Side-chain swaps in a minibinder against dolichyl-phosphate beta-glucosyltransferase

The target is dolichyl-phosphate beta-glucosyltransferase: MARHSPGIQTSCSGICPKPSKTGEPRTTLDPRYSIVIPAYNESERLGASLEKVLSYVHAHNLDAEIIVVDDGSRDNTAEIIRSFAAKDPMLRLVENPGNRGKGYSVRNGVLNARGRIILFSDADLSSPIEEATKLFEALEGGADIAIGSRWLRAETQTQRQPLHRQLFGRIFNLMLRLTLGLQFADTQCGFKAFKQPAAQALFPLQRIERWGFDPEILFLARKLKFNVKEVPVAWGHSGGTRINPVVDGSRMFTEMLRVRWYDLTGKYAINTGAAQTAVVPNQNGPQV

The starting minibinder is: GEADIIKEAIEIFEEREELGPDEVDEELVERLEKLLRRLGIVILSVRPGEDDDGEPYVLVRFRLPDGEVIDFPFPAYYRKFFERALERQNQ

Modelled complex:
């Protein structure tokens, strides 16, 4: 077990603030951005993806942390993450207690995030990480939540649209409208950014641990009256995902029904306004 | 009310997941058909298909109560489940 720490302090552009502890109020020492990347059995692609994320962060001088969540991978995904963390202090590993699912991984990463703006992105970077700038601009423009949209097109269409993908996208939109009352063009894009107050209000309420968490979070966002903006993003298929759109889509349908049932039966602990603001007691005594 | 309808739908689909691929529970089929009828949803067709990776699925075409027609893909092992429901619907 060789221990070497030839610290690469010169790679830190500017003064690195001290991190805040989990559960404490945000301080000016926390990073401005958190980039959360869930990973499961990504040993062949993750290294290249993390290089791209780091290049983006450095090229834009982002004050950022990168949180890679390993979902109990059976390959060397975790070892790859550790090797990056050893070289760059802005990147760290968060490990799930086994294979729990994408929704669990995203929630775990978001709840570990300290940034004022929290982005999650798929490990395969189907949307190039550079598209994150578009989401950040939407948040600066007033949105509480910015979601990437693969299907929302402002102008030119492509000639090479796979027929079954168009059909599935329309079916998901119909399911969302019928079950949850949502009218987003694309709830399933693995590329979303949140202002910290929205993330802290939503992710503790999340109950769905698999792919149905995406519509769940957006349903809760609408119910809590957060502003959600859909942002057209570039999308490049990676083909190598283990997502079976038919099997996973039918399971997501049941999960959407379960979200509706949780809402109708009061399983989400939501109070309009009062309870979520009764956090800090009066500062009335001495601090010591 | 609406909560009860949703609970029935969840139970039907969860119970289908507990059956084997070719197994058909006629009581469960009857519950599905009654649920769809209660919702005003009509099965128009049940057709096999394959995704980009060659994984088989079944495409079920529905007519919604507002007249809109949709196609919804299910895992291939749902084929007999929906075919039996369609047969009951047409009796």
């Amino acid at each position: 077990m060789a221990r070497h720490s030839p610290g690469i302090q010169t790679s830190c552009s500017g003064i690195c603030p001290k991190p805040s502890k989990t559960g404490e109020p945000r301080t000016t020492l926390d990073p401005r951005y958190s980039i959360v990347i869930p990973a499961y059995n990504e040993s062949e692609r993750l290294g290249a993806s993390l290089e791209k994320v780091l290049s983006y962060v450095h090229a834009h001088n982002l004050d950022a942390e990168i949180i890679v969540v390993d979902d109990g991978s059976r390959d060397n995904t975790a070892e790859i993450i550790r090797s990056f963390a050893a070289k760059d202090p802005m990147l760290r590993l968060v490990e799930n207690p086994g294979n729990r699912g994408k929704g669990y991984s995203v929630r775990n990463g978001v709840l570990n995030a300290r940034g004022r703006i929290i982005l999650f992105s798929d490990a395969d970077l189907s949307s190039p990480i550079e598209e994150a700038t578009k989401l950040f601009e939407a948040l600066e423009g007033g949105a509480d939540i910015a979601i990437g949209s693969r299907w929302l097109r402002a102008e030119t269409q492509t000639q090479r649209q796979p027929l079954h993908r168009q059909l599935f996208g329309r079916i998901f939109n119909l399911m969302l409208r019928l079950t949850l009352g949502l009218q987003f063009a694309d709830t399933q894009c693995g590329f979303k950014a949140f202002k910290q107050p929205a993330a802290q209000a939503l992710f503790p309420l999340q109950r769905i641990e698999r792919w149905g968490f995406d519509p769940e979070i957006l349903f809760l966002a609408r119910k809590l009256k957060f502003n959600v903006k859909e942002v057209p993003v570039a999308w490049g298929h990676s083909g190598g995902t283990r997502i079976n759109p038919v099997v996973d889509g039918s399971r997501m349908f049941t999960e959407m029904l379960r979200v509706r049932w949780y809402d109708l039966t009061g399983k989400y602990a939501i109070n309009t306004g009062a309870a979520q603001t009764a956090v800090v007691p009066n500062q009335n005594g001495p601090q010591v | 009310g609406e909560a009860d309808i949703i609970k029935e739908a969840i139970e039907i689909f969860e119970e289908r997941e507990e059956l084997g691929p070719d197994e058909v529970d006629e009581e469960l089929v009857e519950r599905l058909e009654k649920l769809l009828r209660r919702l005003g949803i009509v099965i128009l067709s049940v057709r096999p298909g394959e995704d980009d990776d060659g994984e088989p699925y079944v495409l079920v075409r529905f007519r919604l109560p507002d007249g809109e027609v949709i196609d919804f893909p299910f895992p291939a092992y749902y084929r007999k489940f929906f075919e039996r429901a369609l047969e009951r619907q047409n009796q």

All structures and binding effects described here are computed predictions, not laboratory measurements.

We begin with F13Q+L64I+F72V. The binder's F13, on its first helix, grazes target F253 and T254, its L64 grazes target L178, and its F72, on the third strand, rests against target I171, M175 and F253. Predicted binding improves, and this becomes the working design. Q13 hydrogen-bonds to target T254, which binder I10 now also touches. I64 has no lasting contact, and V72 only brushes target I171 and M175. The hydrogen bond or reduced bulk at position 72 may help, but their effects cannot be separated.

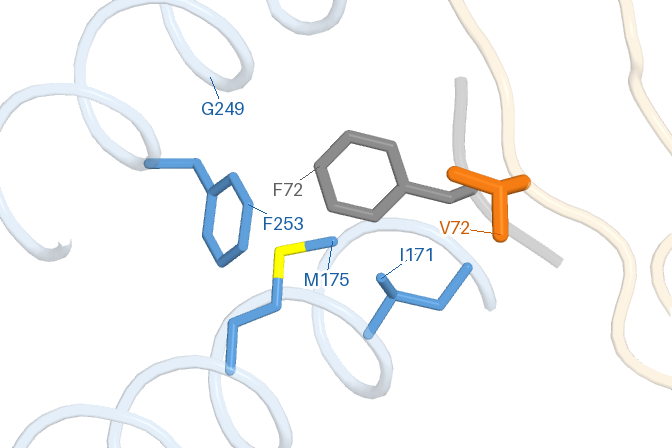
F72V beside target I171, M175 and F253, with the old side chain gray, the new one orange and target residues blue. Each close-up shows one of several predicted models, with close polar atoms joined by dashes; the discussion ignores those that don't recur across predictions.

Y57F+V72F removes the hydroxyl from a second-strand tyrosine lying against target V246 and restores the ring near target I171 and M175. The result is likely a poorer binder than the working design and is dropped. F57 contacts target F168 and V246, F72 presses on I171 and M175, and binder D53 gains a salt bridge to target R242. These added contacts do not explain the decline.

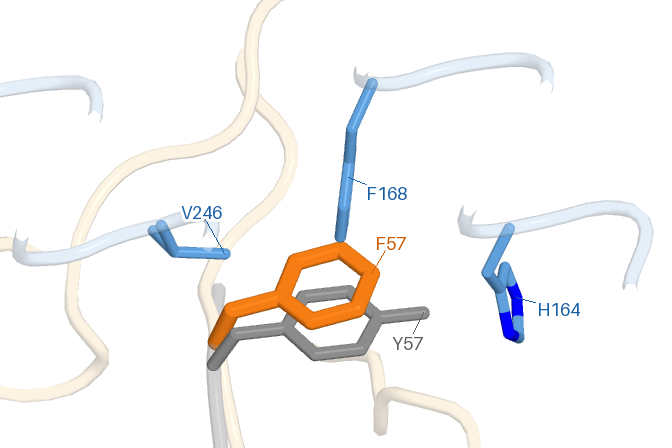
Y57F with target H164, F168 and V246.

D52E+P75K alters two binder loops, where D52 touches target P162 and P75 sits on target V246 and V247. Predicted affinity turns out far lower, so neither swap stays. The binder cannot be placed reliably, leaving its new contacts unknown. A charged lysine plausibly suits two valines poorly, though the longer acid could also be responsible.

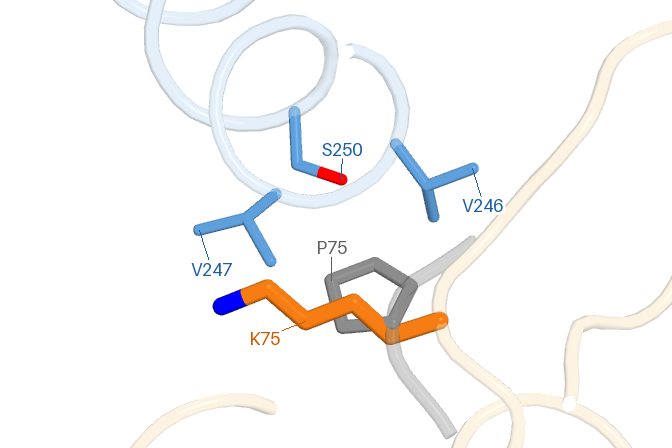
P75K with target V246, V247 and S250.

D52Q changes only the loop aspartate beside target P162. This variant is predicted to bind much worse and is discarded. No dependable bound arrangement emerges, but the lone swap suggests that aspartate's charge, short reach or influence on loop shape matters here.

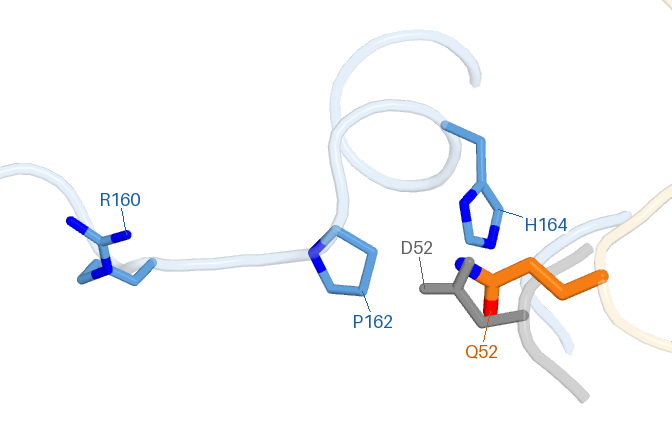
D52Q with target R160, P162 and H164.

A3I+K7M makes the first helix more hydrophobic where A3 meets target L264 and K7 lies against target W261. The pair is a large setback for modelled binding and is not kept. Its placement is uncertain. Isoleucine may crowd a spot sized for alanine, or methionine may be a poor substitute for lysine, whose chain and positive charge can both favor a tryptophan ring.

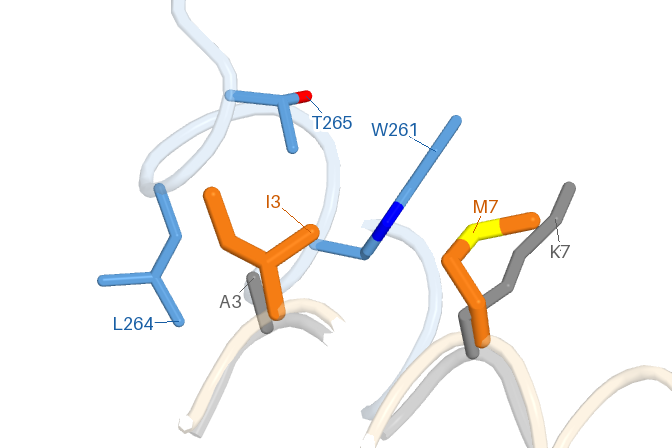
A3I+K7M laid onto the earlier design's pose, with target W261, L264 and T265.

Next comes Q13F+E17N+I70L. On the first helix, Q13 hydrogen-bonds to target T254 and E17 forms a salt bridge with target R251, while strand residue I70 has no persistent partner. Predicted binding worsens sharply, and the working design stands. With no trustworthy complex to inspect, loss of the E17 charge pair is only one candidate cause.

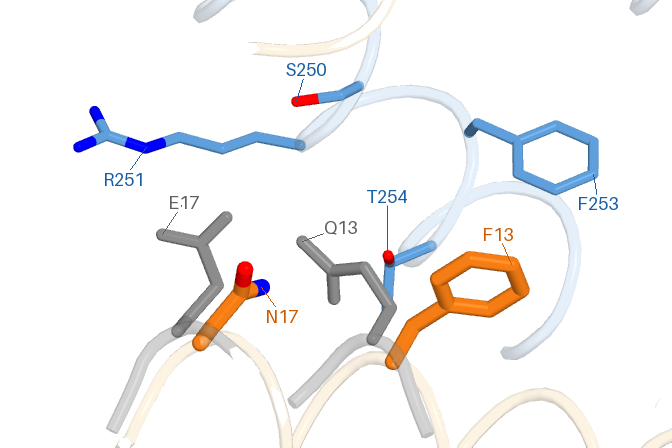
Q13F and E17N with target S250, R251, F253 and T254.

E17Q+Y57I neutralizes the same partner of target R251 and replaces the ring on target V246 with a branched chain. This is likely a far poorer binder and is set aside. Its position on the target is unresolved. Removing the E17 charge again accompanies a steep fall, although losing the aromatic ring could matter too.

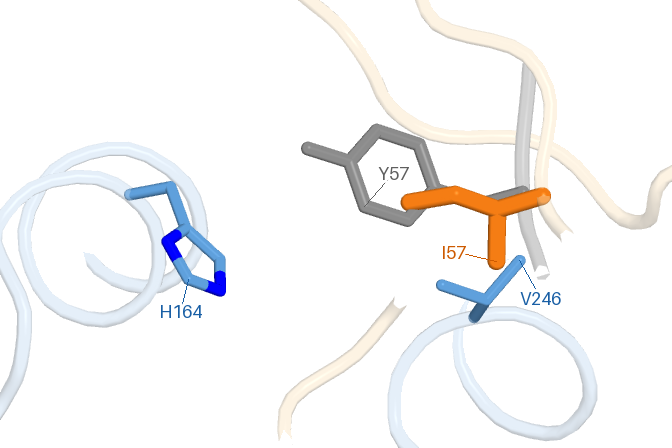
Y57I with target H164 and V246.

Q13F+L36V replaces the glutamine bonded to target T254 and shortens a second-helix leucine with no regular target contact. Computed affinity comes out higher, and both swaps enter the working design. F13 only skims T254, binder I10 loses its contact there, and V36 finds no steady partner, so the contacts leave the gain unexplained. Still, phenylalanine is evidently acceptable at position 13, which shifts suspicion in the earlier triple swap toward E17N or I70L.

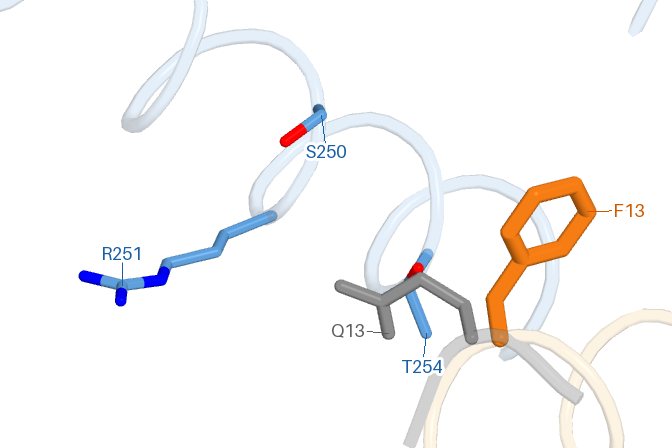
Q13F with target S250, R251 and T254.

D52T+D53W+P75Y returns to the loops. Here D52 touches target P162 and hydrogen-bonds to H164 and the L163 backbone, D53 forms a salt bridge with target R165, and P75 rests on target V246, V247 and S250. The variant is expected to bind far worse and is left behind. It yields no reliable geometry. Lost polar contacts, bulky new rings and the removal of proline's rigidity are all possible reasons.

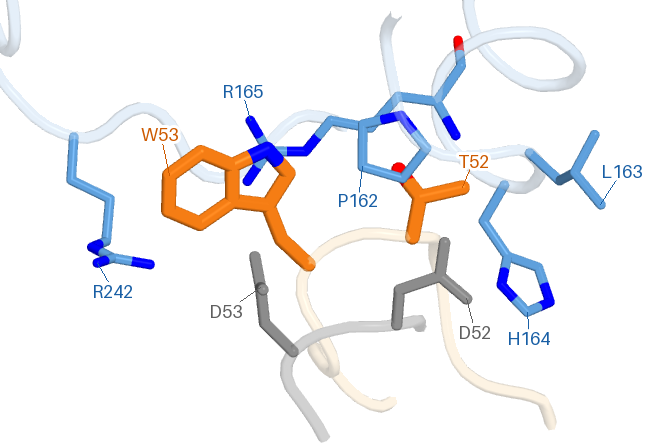
D53W and D52T laid onto the earlier design's pose, with target P162, L163, H164, R165 and R242.

D53R reverses the charge of the loop residue paired with target R165. In this binder it is a predicted improvement, and it is carried forward. R53 sits near the like-charged R165 but hydrogen-bonds to the backbone of target I243, while binder D52 gains a backbone hydrogen bond with target H164. Arginine's long reach may let these bonds outweigh the repulsion, so an existing salt bridge need not be the best use of a position.

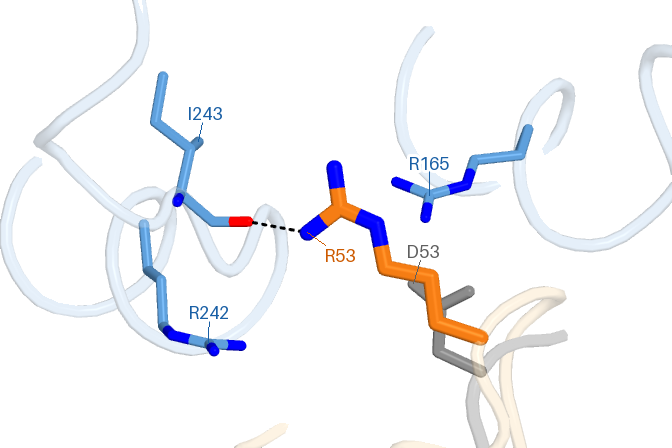
D53R with target R165, R242 and I243.

Now consider E17N+R53D+I70L. At this stage E17 lightly touches target S250 and R251, R53 bonds to the target I243 backbone, and I70 brushes target L174. Modelled binding worsens greatly, and the swaps are rejected. No credible placement remains. Undoing D53R probably costs something, and E17N and I70L have now appeared together in two steep declines, though neither is tested alone.

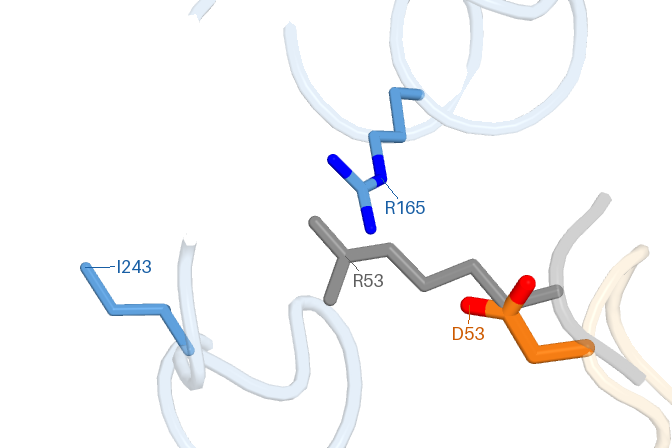
R53D with target R165 and I243.

D71A trims a third-strand aspartate that makes only glancing contact with target L167 and I171. It likely gives a much poorer binder, so D71 stays. A71 still grazes I171, but the backbone hydrogen bond between binder D52 and target H164 disappears. The local contacts hardly account for so large an effect. The aspartate may act indirectly, perhaps by supporting the binder's shape.

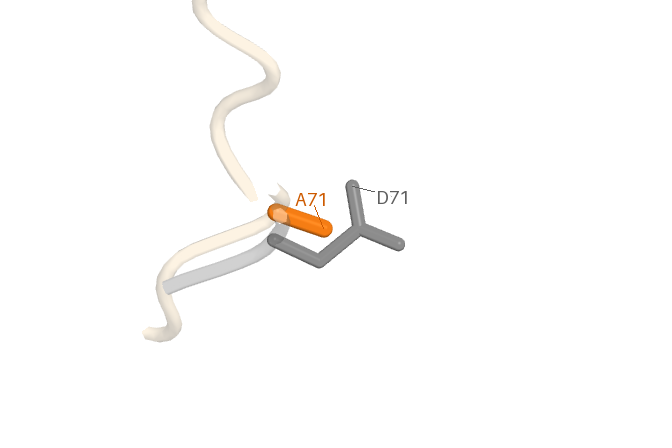
D71A, with no target residue close enough to be drawn.

Y57F+F74R changes two strand residues: Y57 lies against target F168 and V246, and F74 just reaches V246. Predicted affinity turns out higher, making this the working design. F57 keeps both hydrophobic partners, and R74 hydrogen-bonds to target S250. Binder F13 also settles against target L257, while binder E14 loses contact with target T254. Since Y57F earlier appeared in a losing pair, the new arginine bond is an appealing explanation, but no variant isolates it.

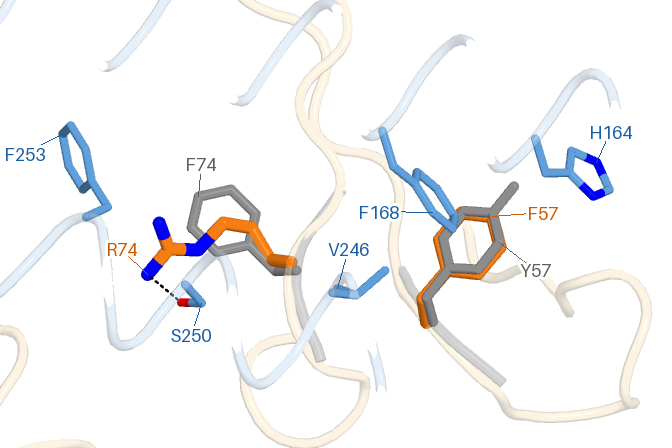
Y57F+F74R with target H164, F168, V246, S250 and F253.

I10V+D52G+R74E shortens the helix residue on target L257 and R258, removes the loop side chain that touches target P162 and now pairs with R165, and reverses the charge bonded to target S250. This variant is predicted to bind far worse and is not adopted. Its contacts cannot be read with confidence. Each swap disturbs a different part of the interface, so any could contribute.

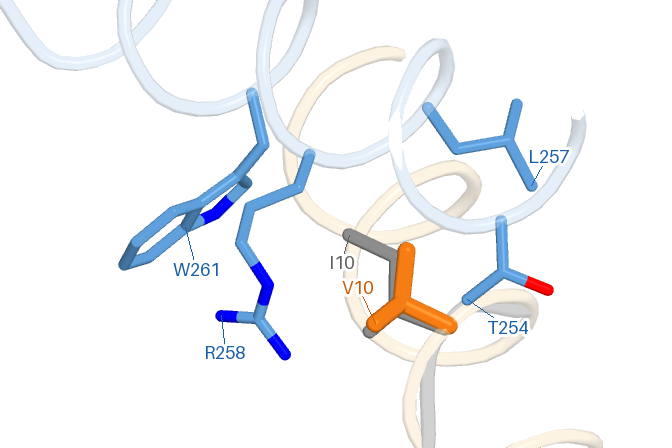
I10V laid onto the earlier design's pose, with target T254, L257, R258 and W261.

The best design overall carries L36V+D53R+Y57F+L64I+F72V+F74R, with position 13 back at its original phenylalanine. It is predicted to bind far better than the start, and its interface is modelled with confidence.

Its sequence is: GEADIIKEAIEIFEEREELGPDEVDEELVERLEKLVRRLGIVILSVRPGEDDRGEPFVLVRFRIPDGEVIDVPRPAYYRKFFERALERQNQ

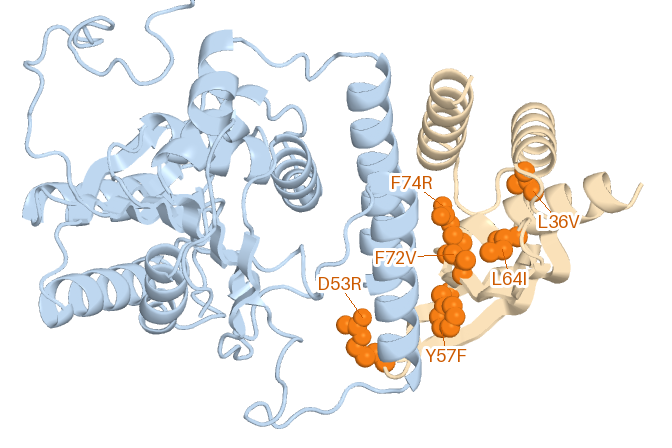
The whole final complex, with the target pale blue, the binder pale orange and side chains that differ from the start as orange spheres.

The predictions favor a binder whose first helix lays A3, I6, K7, I10 and F13 along the target helix bearing L257, W261 and L264. Acids border this largely hydrophobic strip, with binder E2, E14 and E17 pairing with target R260, R258 and R251, respectively. A second hydrophobic patch, target F168, I171, V246 and V247, is covered by an aromatic ring at binder position 57, a compact valine at 72 and prolines at 73 and 75. Around it, the favored design keeps aspartates at 52 and 71, each supported by a single swap, and uses arginines at 53 and 74 to hydrogen-bond to the target's I243 backbone and S250.

The predictions most directly disfavor glutamine at binder position 52 and alanine at 71. On the weaker evidence of combined swaps, they also discourage other replacements for D52, neutralizing E17, putting lysine or tyrosine at 75, losing the ring at 57, restoring the ring at 72, and making positions 3 and 7 more hydrophobic together.